# A minibinder against TusD: strand edge and helical face

A histidine stands out from a helix of the target, close to an exposed strand edge and within reach of a binder lying along it. The target is TusD, a DsrE-family component of the gammaproteobacterial TusBCD sulfur relay complex, and the binder has 72 residues. All structures and binding effects here come from computation, with nothing tested at the bench.

Target sequence: MKFNLLINPIHSWQDSNDHALILVQSMINHGHQINAVFFYGESSQIAAKPDFQISWKKLIQQQTFDLLICRTMIEYHEIKPQLEPEFKIVGMGHLTLAMEQSDRTVELV

Starting binder: MISPRKSSTSTVKGYIDGLSPEELKDFFRVVAEASDEVVLYSDADEEVQEEIRRYLKEKYGLDAIFIRPSDQ

The two are predicted to dock like this:
């Protein structure tokens, strides 16, 4: 099965990010494919946190997929990005396209 | 007042209608590794929902909450 993951924290974005890494690793271990991971809400702060980005770079080495950060949230939080090359800042049209290219979109809150 | 980072409350939410029984079991196995609670978007009737809820609780200790997409 091919998944998108939407990270949209309601408590701690760092905790949601940690659980997202576990979920994606579980998907890979069980033979599923990842199309894209979207960093929405407070998780958009990952754009300025290279230490948190490194963990995702390690997962990309196991299976290539998109790491996409919400442009609106970057602007809203006035984040100054320090992005590794694997991460992209995108608009809402990317989510629609990703949903068309995958079997399921899963939200993590 | 600033709340300390004392617990993880991450919840996985997913649409499950149209999944085969095998795909459903694989989905649940994947989710159970990352969370103790799952929100399932499904139009399945109550009998099917209760069967799934029991399965998830017994096998994984996973609490399932159902939301009908047609009710939104």
């Amino acid at each position: 099965m091919k998944f998108n993951l939407l990270i949209n924290p309601i408590h701690s974005w760092q905790d949601s990010n940690d659980h997202a890494l576990i979920l994606v690793q579980s998907m890979i271990n069980h033979g599923h494919q990842i199309n894209a991971v979207f960093f929405y809400g407070e998780s958009s702060q990952i754009a300025a946190k290279p230490d948190f980005q490194i963990s995702w770079k390690k997962l990309i080495q196991q299976q290539t997929f998109d790491l996409l950060i919400c442009r609106t949230m970057i602007e809203y939080h006035e984040i100054k990005p320090q992005l590794e090359p694997e991460f992209k800042i995108v608009g809402m049209g990317h989510l629609t396209l990703a949903m068309e290219q995958s079997d399921r979109t899963v939200e993590l809150v | 007042m600033i709340s300390p980072r004392k617990s993880s409350t991450s919840t996985v939410k997913g649409y499950i209608d149209g999944l085969s029984p095998e795909e459903l079991k694989d989905f649940f196995r994947v989710v159970a590794e990352a969370s103790d609670e799952v929100v399932l978007y499904s139009d399945a009737d109550e009998e099917v929902q209760e069967e799934i809820r029991r399965y998830l609780k017994e096998k994984y200790g996973l609490d399932a909450i159902f939301i009908r997409p047609s009710d939104q």

That histidine is target H19. The binder's first strand pairs with target E107 and V109, while its first helix lies across target L23, S26, M27 and H30. A script chooses the mutations, and each mutant is compared with the parent sequence, the best design up to that point.

## The first strand and its flanks

R5K, K13E and E23D together make a far poorer predicted binder, with no reliable docking. In the parent sequence, K13 pairs its backbone with target E107 and rests against E107 and V109, while E23 touches target M1. Glutamate at 13 may repel E107, although no mutation is isolated.

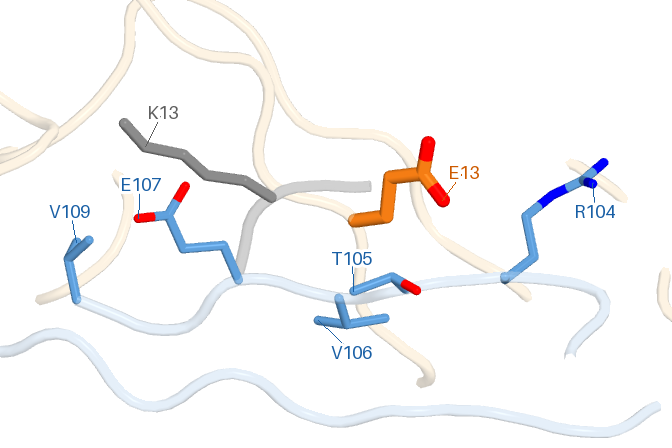
K13E near target E107 and V109, with the old side chain gray, the new one orange and target residues blue. Throughout, dashed lines are the polar contacts of just the one model drawn; the text goes by what most predictions agree on, which may be fewer bonds.

S8G leaves predicted binding about the same. This loop serine only grazes target D15 and H19, and glycine still brushes H19, so there seems little to lose.

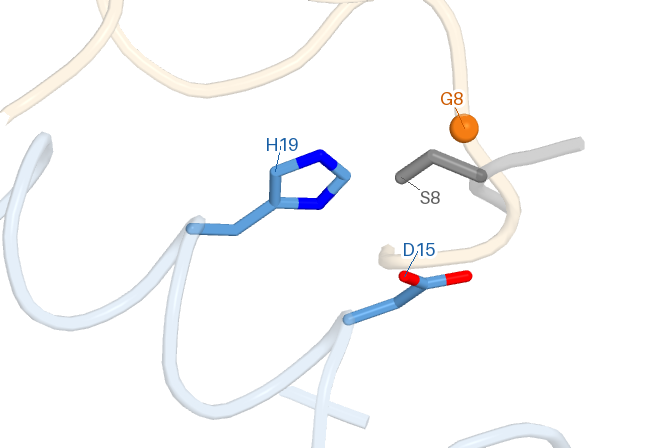
S8G beside target D15 and H19.

## The helical face

The mutant with L19A, V31I and A34L is a poorer predicted binder and finds no dependable placement. Binder L19 normally lies against target M1 and R104, A34 sits on target L23, and V31 skims that same leucine. Either shrinking the loop contact or crowding the helix could be responsible.

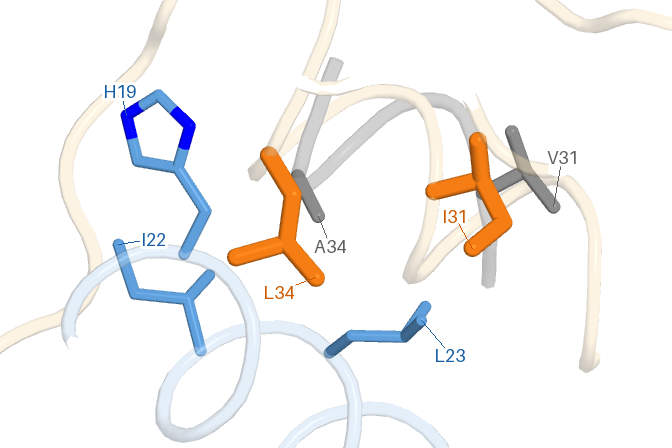
A34L and V31I laid onto the earlier design's pose, with target H19, I22 and L23.

Combining E23H, D26N and A34Y gives a far poorer predicted binder, again without a settled position. Tyrosine may be too bulky where alanine meets target L23. However, the mutant also alters E23, which touches target M1, and D26, which grazes target H32.

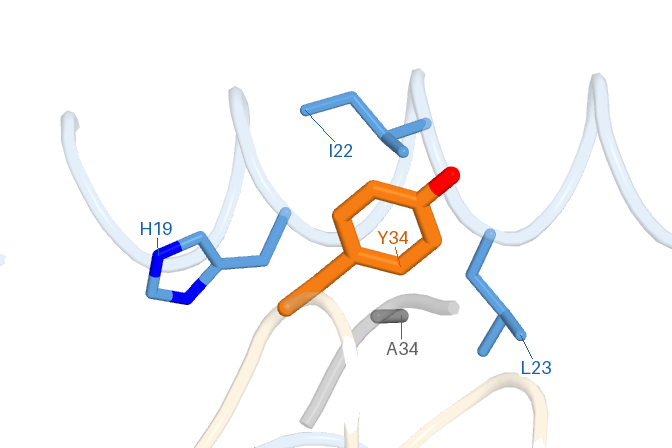
A34Y near target H19, I22 and L23.

With S7G, V30M and D36L, the design is a far better predicted binder and becomes the parent sequence. V30 contacts target S26, M27 and H30, and the longer, flexible methionine also reaches F3 and H32. Binder D26 gains a hydrogen bond to target H32, while neither G7 nor L36 makes a steady contact in this model. Fuller packing at 30 is a plausible contributor, but the gain belongs to the set.

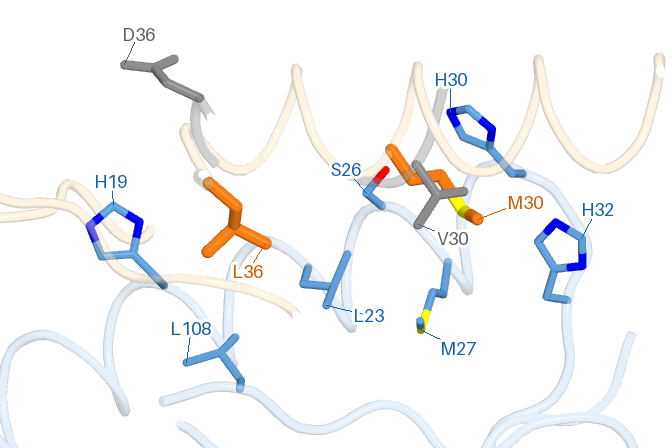
V30M and D36L with target H19, L23, S26, M27, H30, H32 and L108.

S8R, E23A and D26E yield a far poorer predicted binder that cannot be placed with confidence. In the parent sequence, S8 now hydrogen-bonds to target H19, D26 bonds to target H30 and H32, and E23 touches target M1. Longer side chains at 8 and 26 may not fit these close polar contacts.

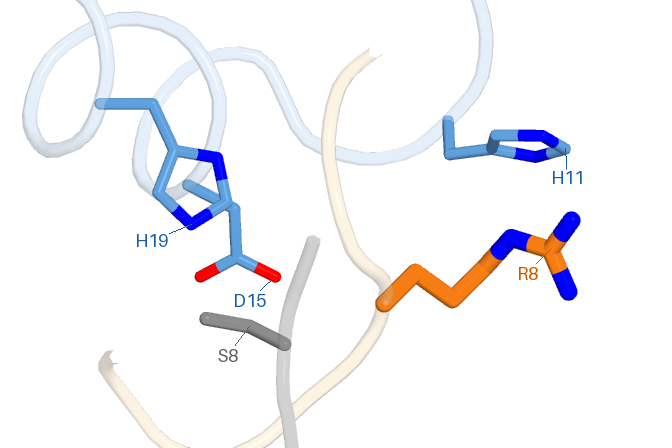
S8R near target H11, D15 and H19.

Another far poorer predicted binder comes from T11M, R29Q and A34W, with no trustworthy docking. T11 pairs with target V109, and R29 leans on target H30. A34 nestles against target I22 and L23 with its backbone bonded to H19, an approach that probably leaves no room for tryptophan.

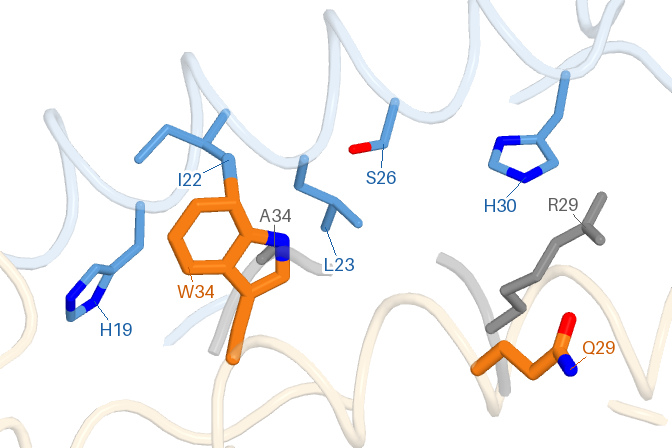
A34W and R29Q with target H19, I22, L23, S26 and H30.

## Where strand and helix meet the target

G14V alone makes a better predicted binder and is carried forward. Glycine has no steady target contact, whereas valine packs against target V106. Binder Y15 also recovers a backbone hydrogen bond to target R104, and F27 regains target F3. Valine favors strand geometry, so it may both steady the pairing and bury nonpolar surface.

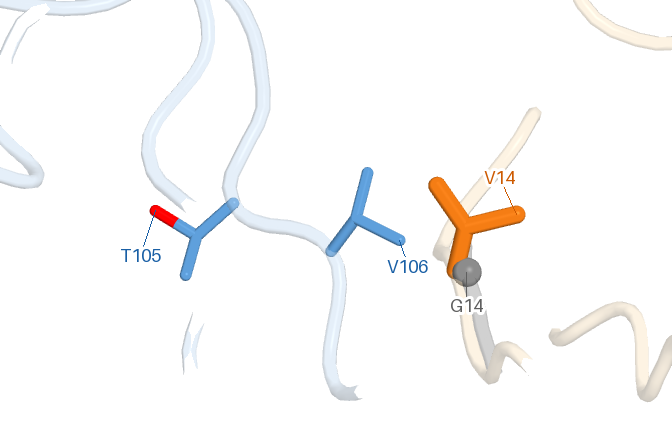
G14V beside target T105 and V106.

The S8Y, M30S and E33S mutant is a far poorer predicted binder. Serine at 30 no longer reaches target F3 or H32, and serine at 33 loses the glutamate's hydrogen bonds to target S26 and H30. Residue 8 trades target D15 for H11. Thinner contact along the helix is a likely cause.

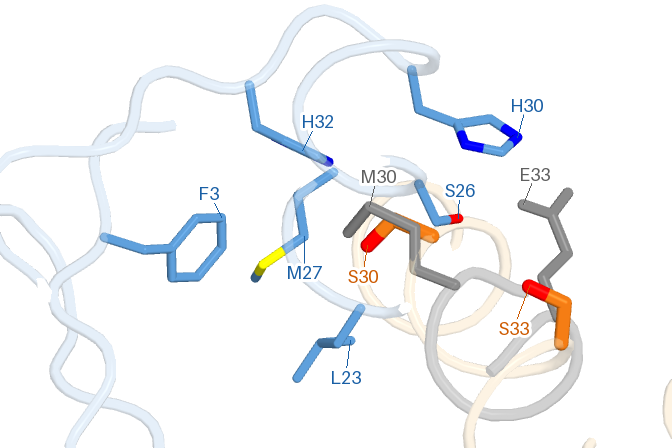
M30S and E33S with target F3, L23, S26, M27, H30 and H32.

K13R is neither a better nor a poorer predicted binder. Arginine keeps the backbone pairing with target E107 and the contact with V109, and its new salt bridge to E107 brings no evident benefit.

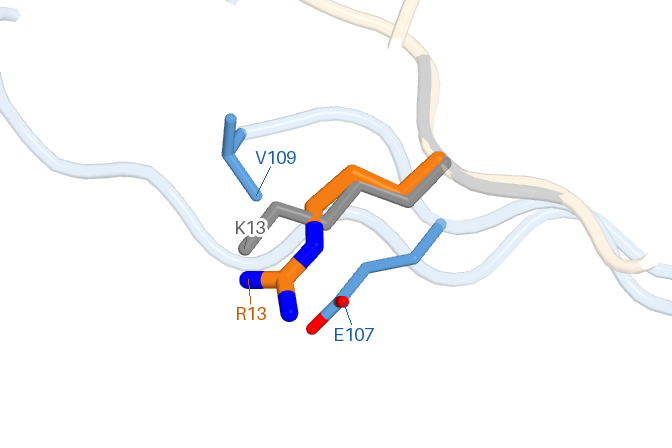
K13R beside target E107 and V109.

Predicted binding also holds level with R29E, M30V and L36D. Residue 29 loses a hydrogen bond to target H30, valine gives up target F3 and H32, and aspartate drops the contacts L36 now makes with target H19, L23 and L108. The contacts do not explain this tolerance. Because positions 30 and 36 revert to their starting residues, it cautions against crediting M30 or L36 with the earlier gain.

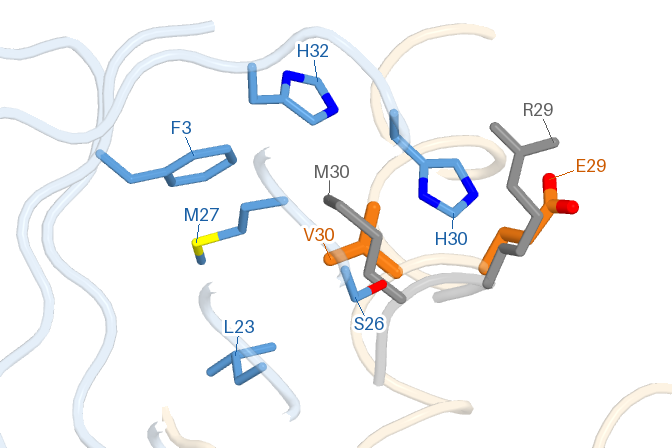
M30V and R29E with target F3, L23, S26, M27, H30 and H32.

## The loops and the strand's entrance

I16E, R29M and L36A produce a far poorer predicted binder with no reliable placement. I16 only skims target R104, R29 bonds to target H30, and L36 covers target H19, L23 and L108. The preceding mutant tolerates losing those contacts at 29 and 36, so suspicion falls partly on the charge at 16, which might disturb the binder's own packing.

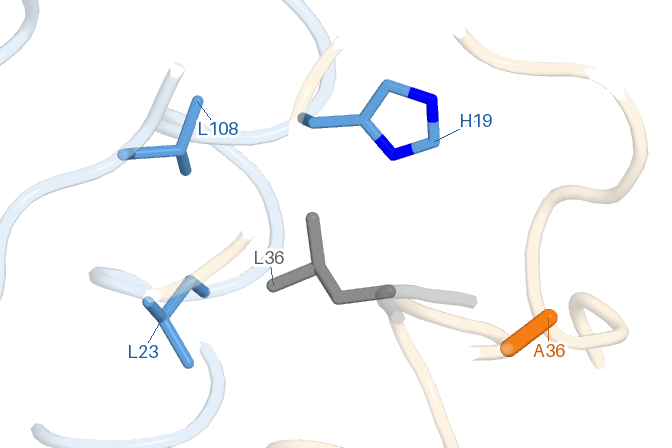
L36A laid onto the earlier design's pose, with target H19, L23 and L108.

A poorer predicted binder results from S10E, K13R and L19F. S10 hydrogen-bonds to target S16 and touches H19 and L108, whereas glutamate loses the bond and L108 and brings negative charge close to target D15. F19 contacts target M1 and R104, and K13R is neutral alone, making repulsion at 10 the likeliest explanation.

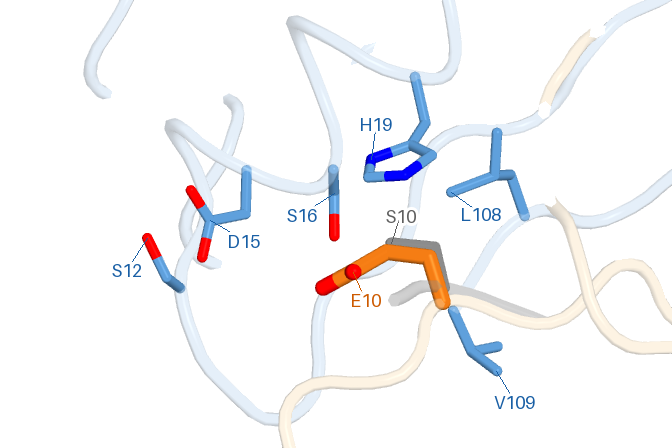
S10E with target D15, S16, H19 and L108.

S8G, on the current parent sequence, again leaves predicted binding essentially unchanged. Residue 8 loses target D15, and the salt bridge from binder R5 to D15 also disappears, suggesting that these contacts are dispensable.

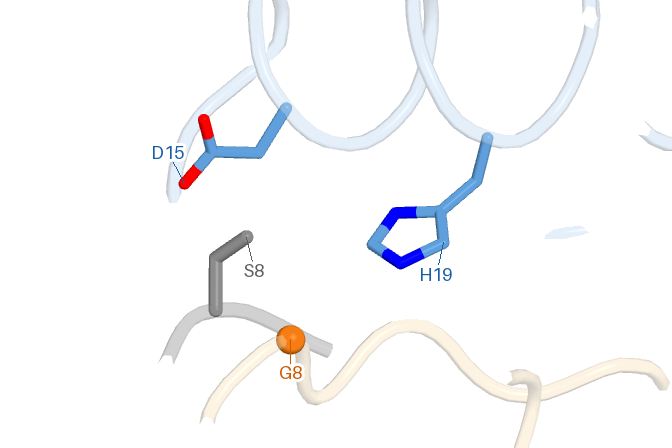
S8G next to target D15 and H19.

Together, M1N, S10I and I65T give a better predicted binder, which becomes the parent sequence. Only position 10 touches the target steadily. Isoleucine gives up the serine's hydrogen bond but packs against target D15, S16, H19 and L108. An uncharged, branched side chain plausibly suits this strand position, though the other mutations may contribute.

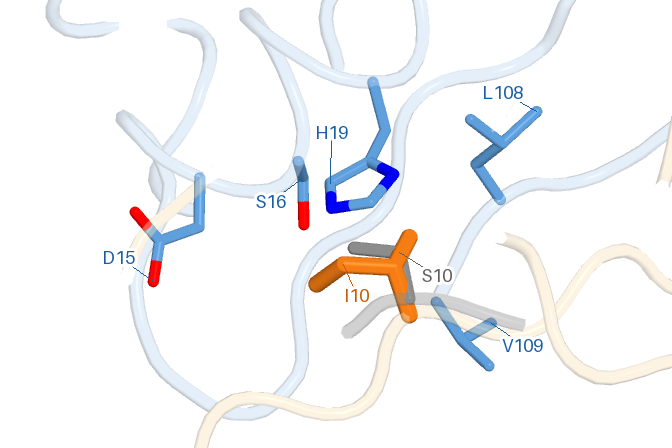
S10I with target D15, S16, H19, L108 and V109.

R5L, L19A and L36I make a far poorer predicted binder. Residue 5 exchanges its salt bridge with target D15 for contact with H19 and I22. A19 loses target M1 and scarcely reaches R104, while I36 keeps target H19 and L23. L19A appears in both this and an earlier poorer mutant, which points to lost packing at 19 without proving it.

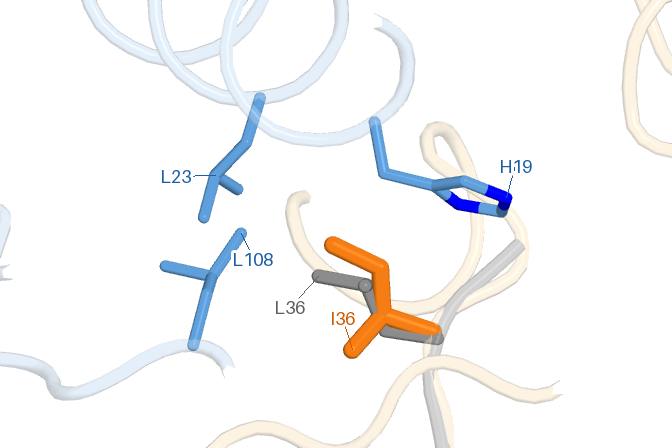
L36I near target H19, L23 and L108.

D17L is by itself a far poorer predicted binder, with no convincing docked position. D17 bonds to target R104 through its backbone, which leucine could also do, so the contacts leave the result unexplained. Aspartate may help shape the loop or complement the arginine's charge.

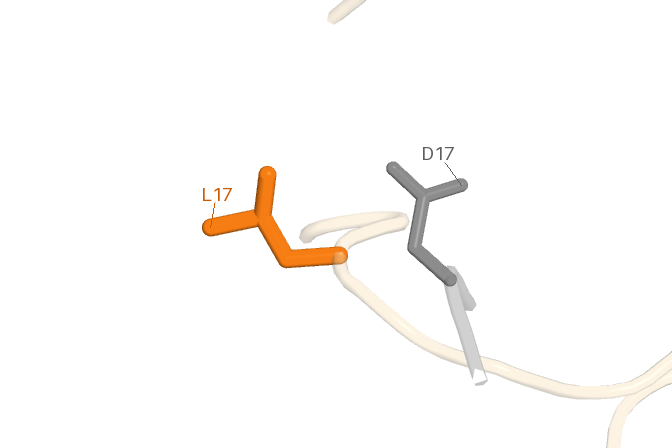
D17L, with no target residue close enough to be drawn.

## The whole interface

The best design carries M1N, S7G, S10I, G14V, V30M, D36L and I65T. It is a far better predicted binder than the start, with a confidently modelled interface.

Final binder: NISPRKGSTITVKVYIDGLSPEELKDFFRMVAEASLEVVLYSDADEEVQEEIRRYLKEKYGLDATFIRPSDQ

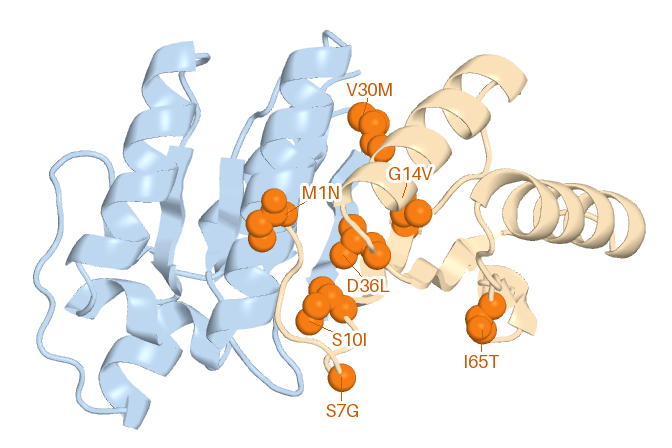
The final complex, with the target pale blue, the binder pale orange and side chains that differ from the start as orange spheres.

The predictions favor a binder strand whose backbone pairs with target V109 and E107 at positions 11 and 13, and reaches target R104 at 15 and 17. The clearest side-chain preferences, each from a single mutation, are valine over glycine at 14, against target V106, and aspartate over leucine at 17. Lysine and arginine serve equally at 13.

Combined mutations suggest isoleucine at 10 against target H19 and L108, leucine at 19 against target M1 and R104, and a small alanine at 34 against target I22 and L23. On the binder helix, they support methionine or valine at 30 and keeping E23, D26 and E33, the latter two bonding to target H30. The models argue against acidic residues facing target D15 or E107, bulk at 34, and very small side chains at 19 or 30.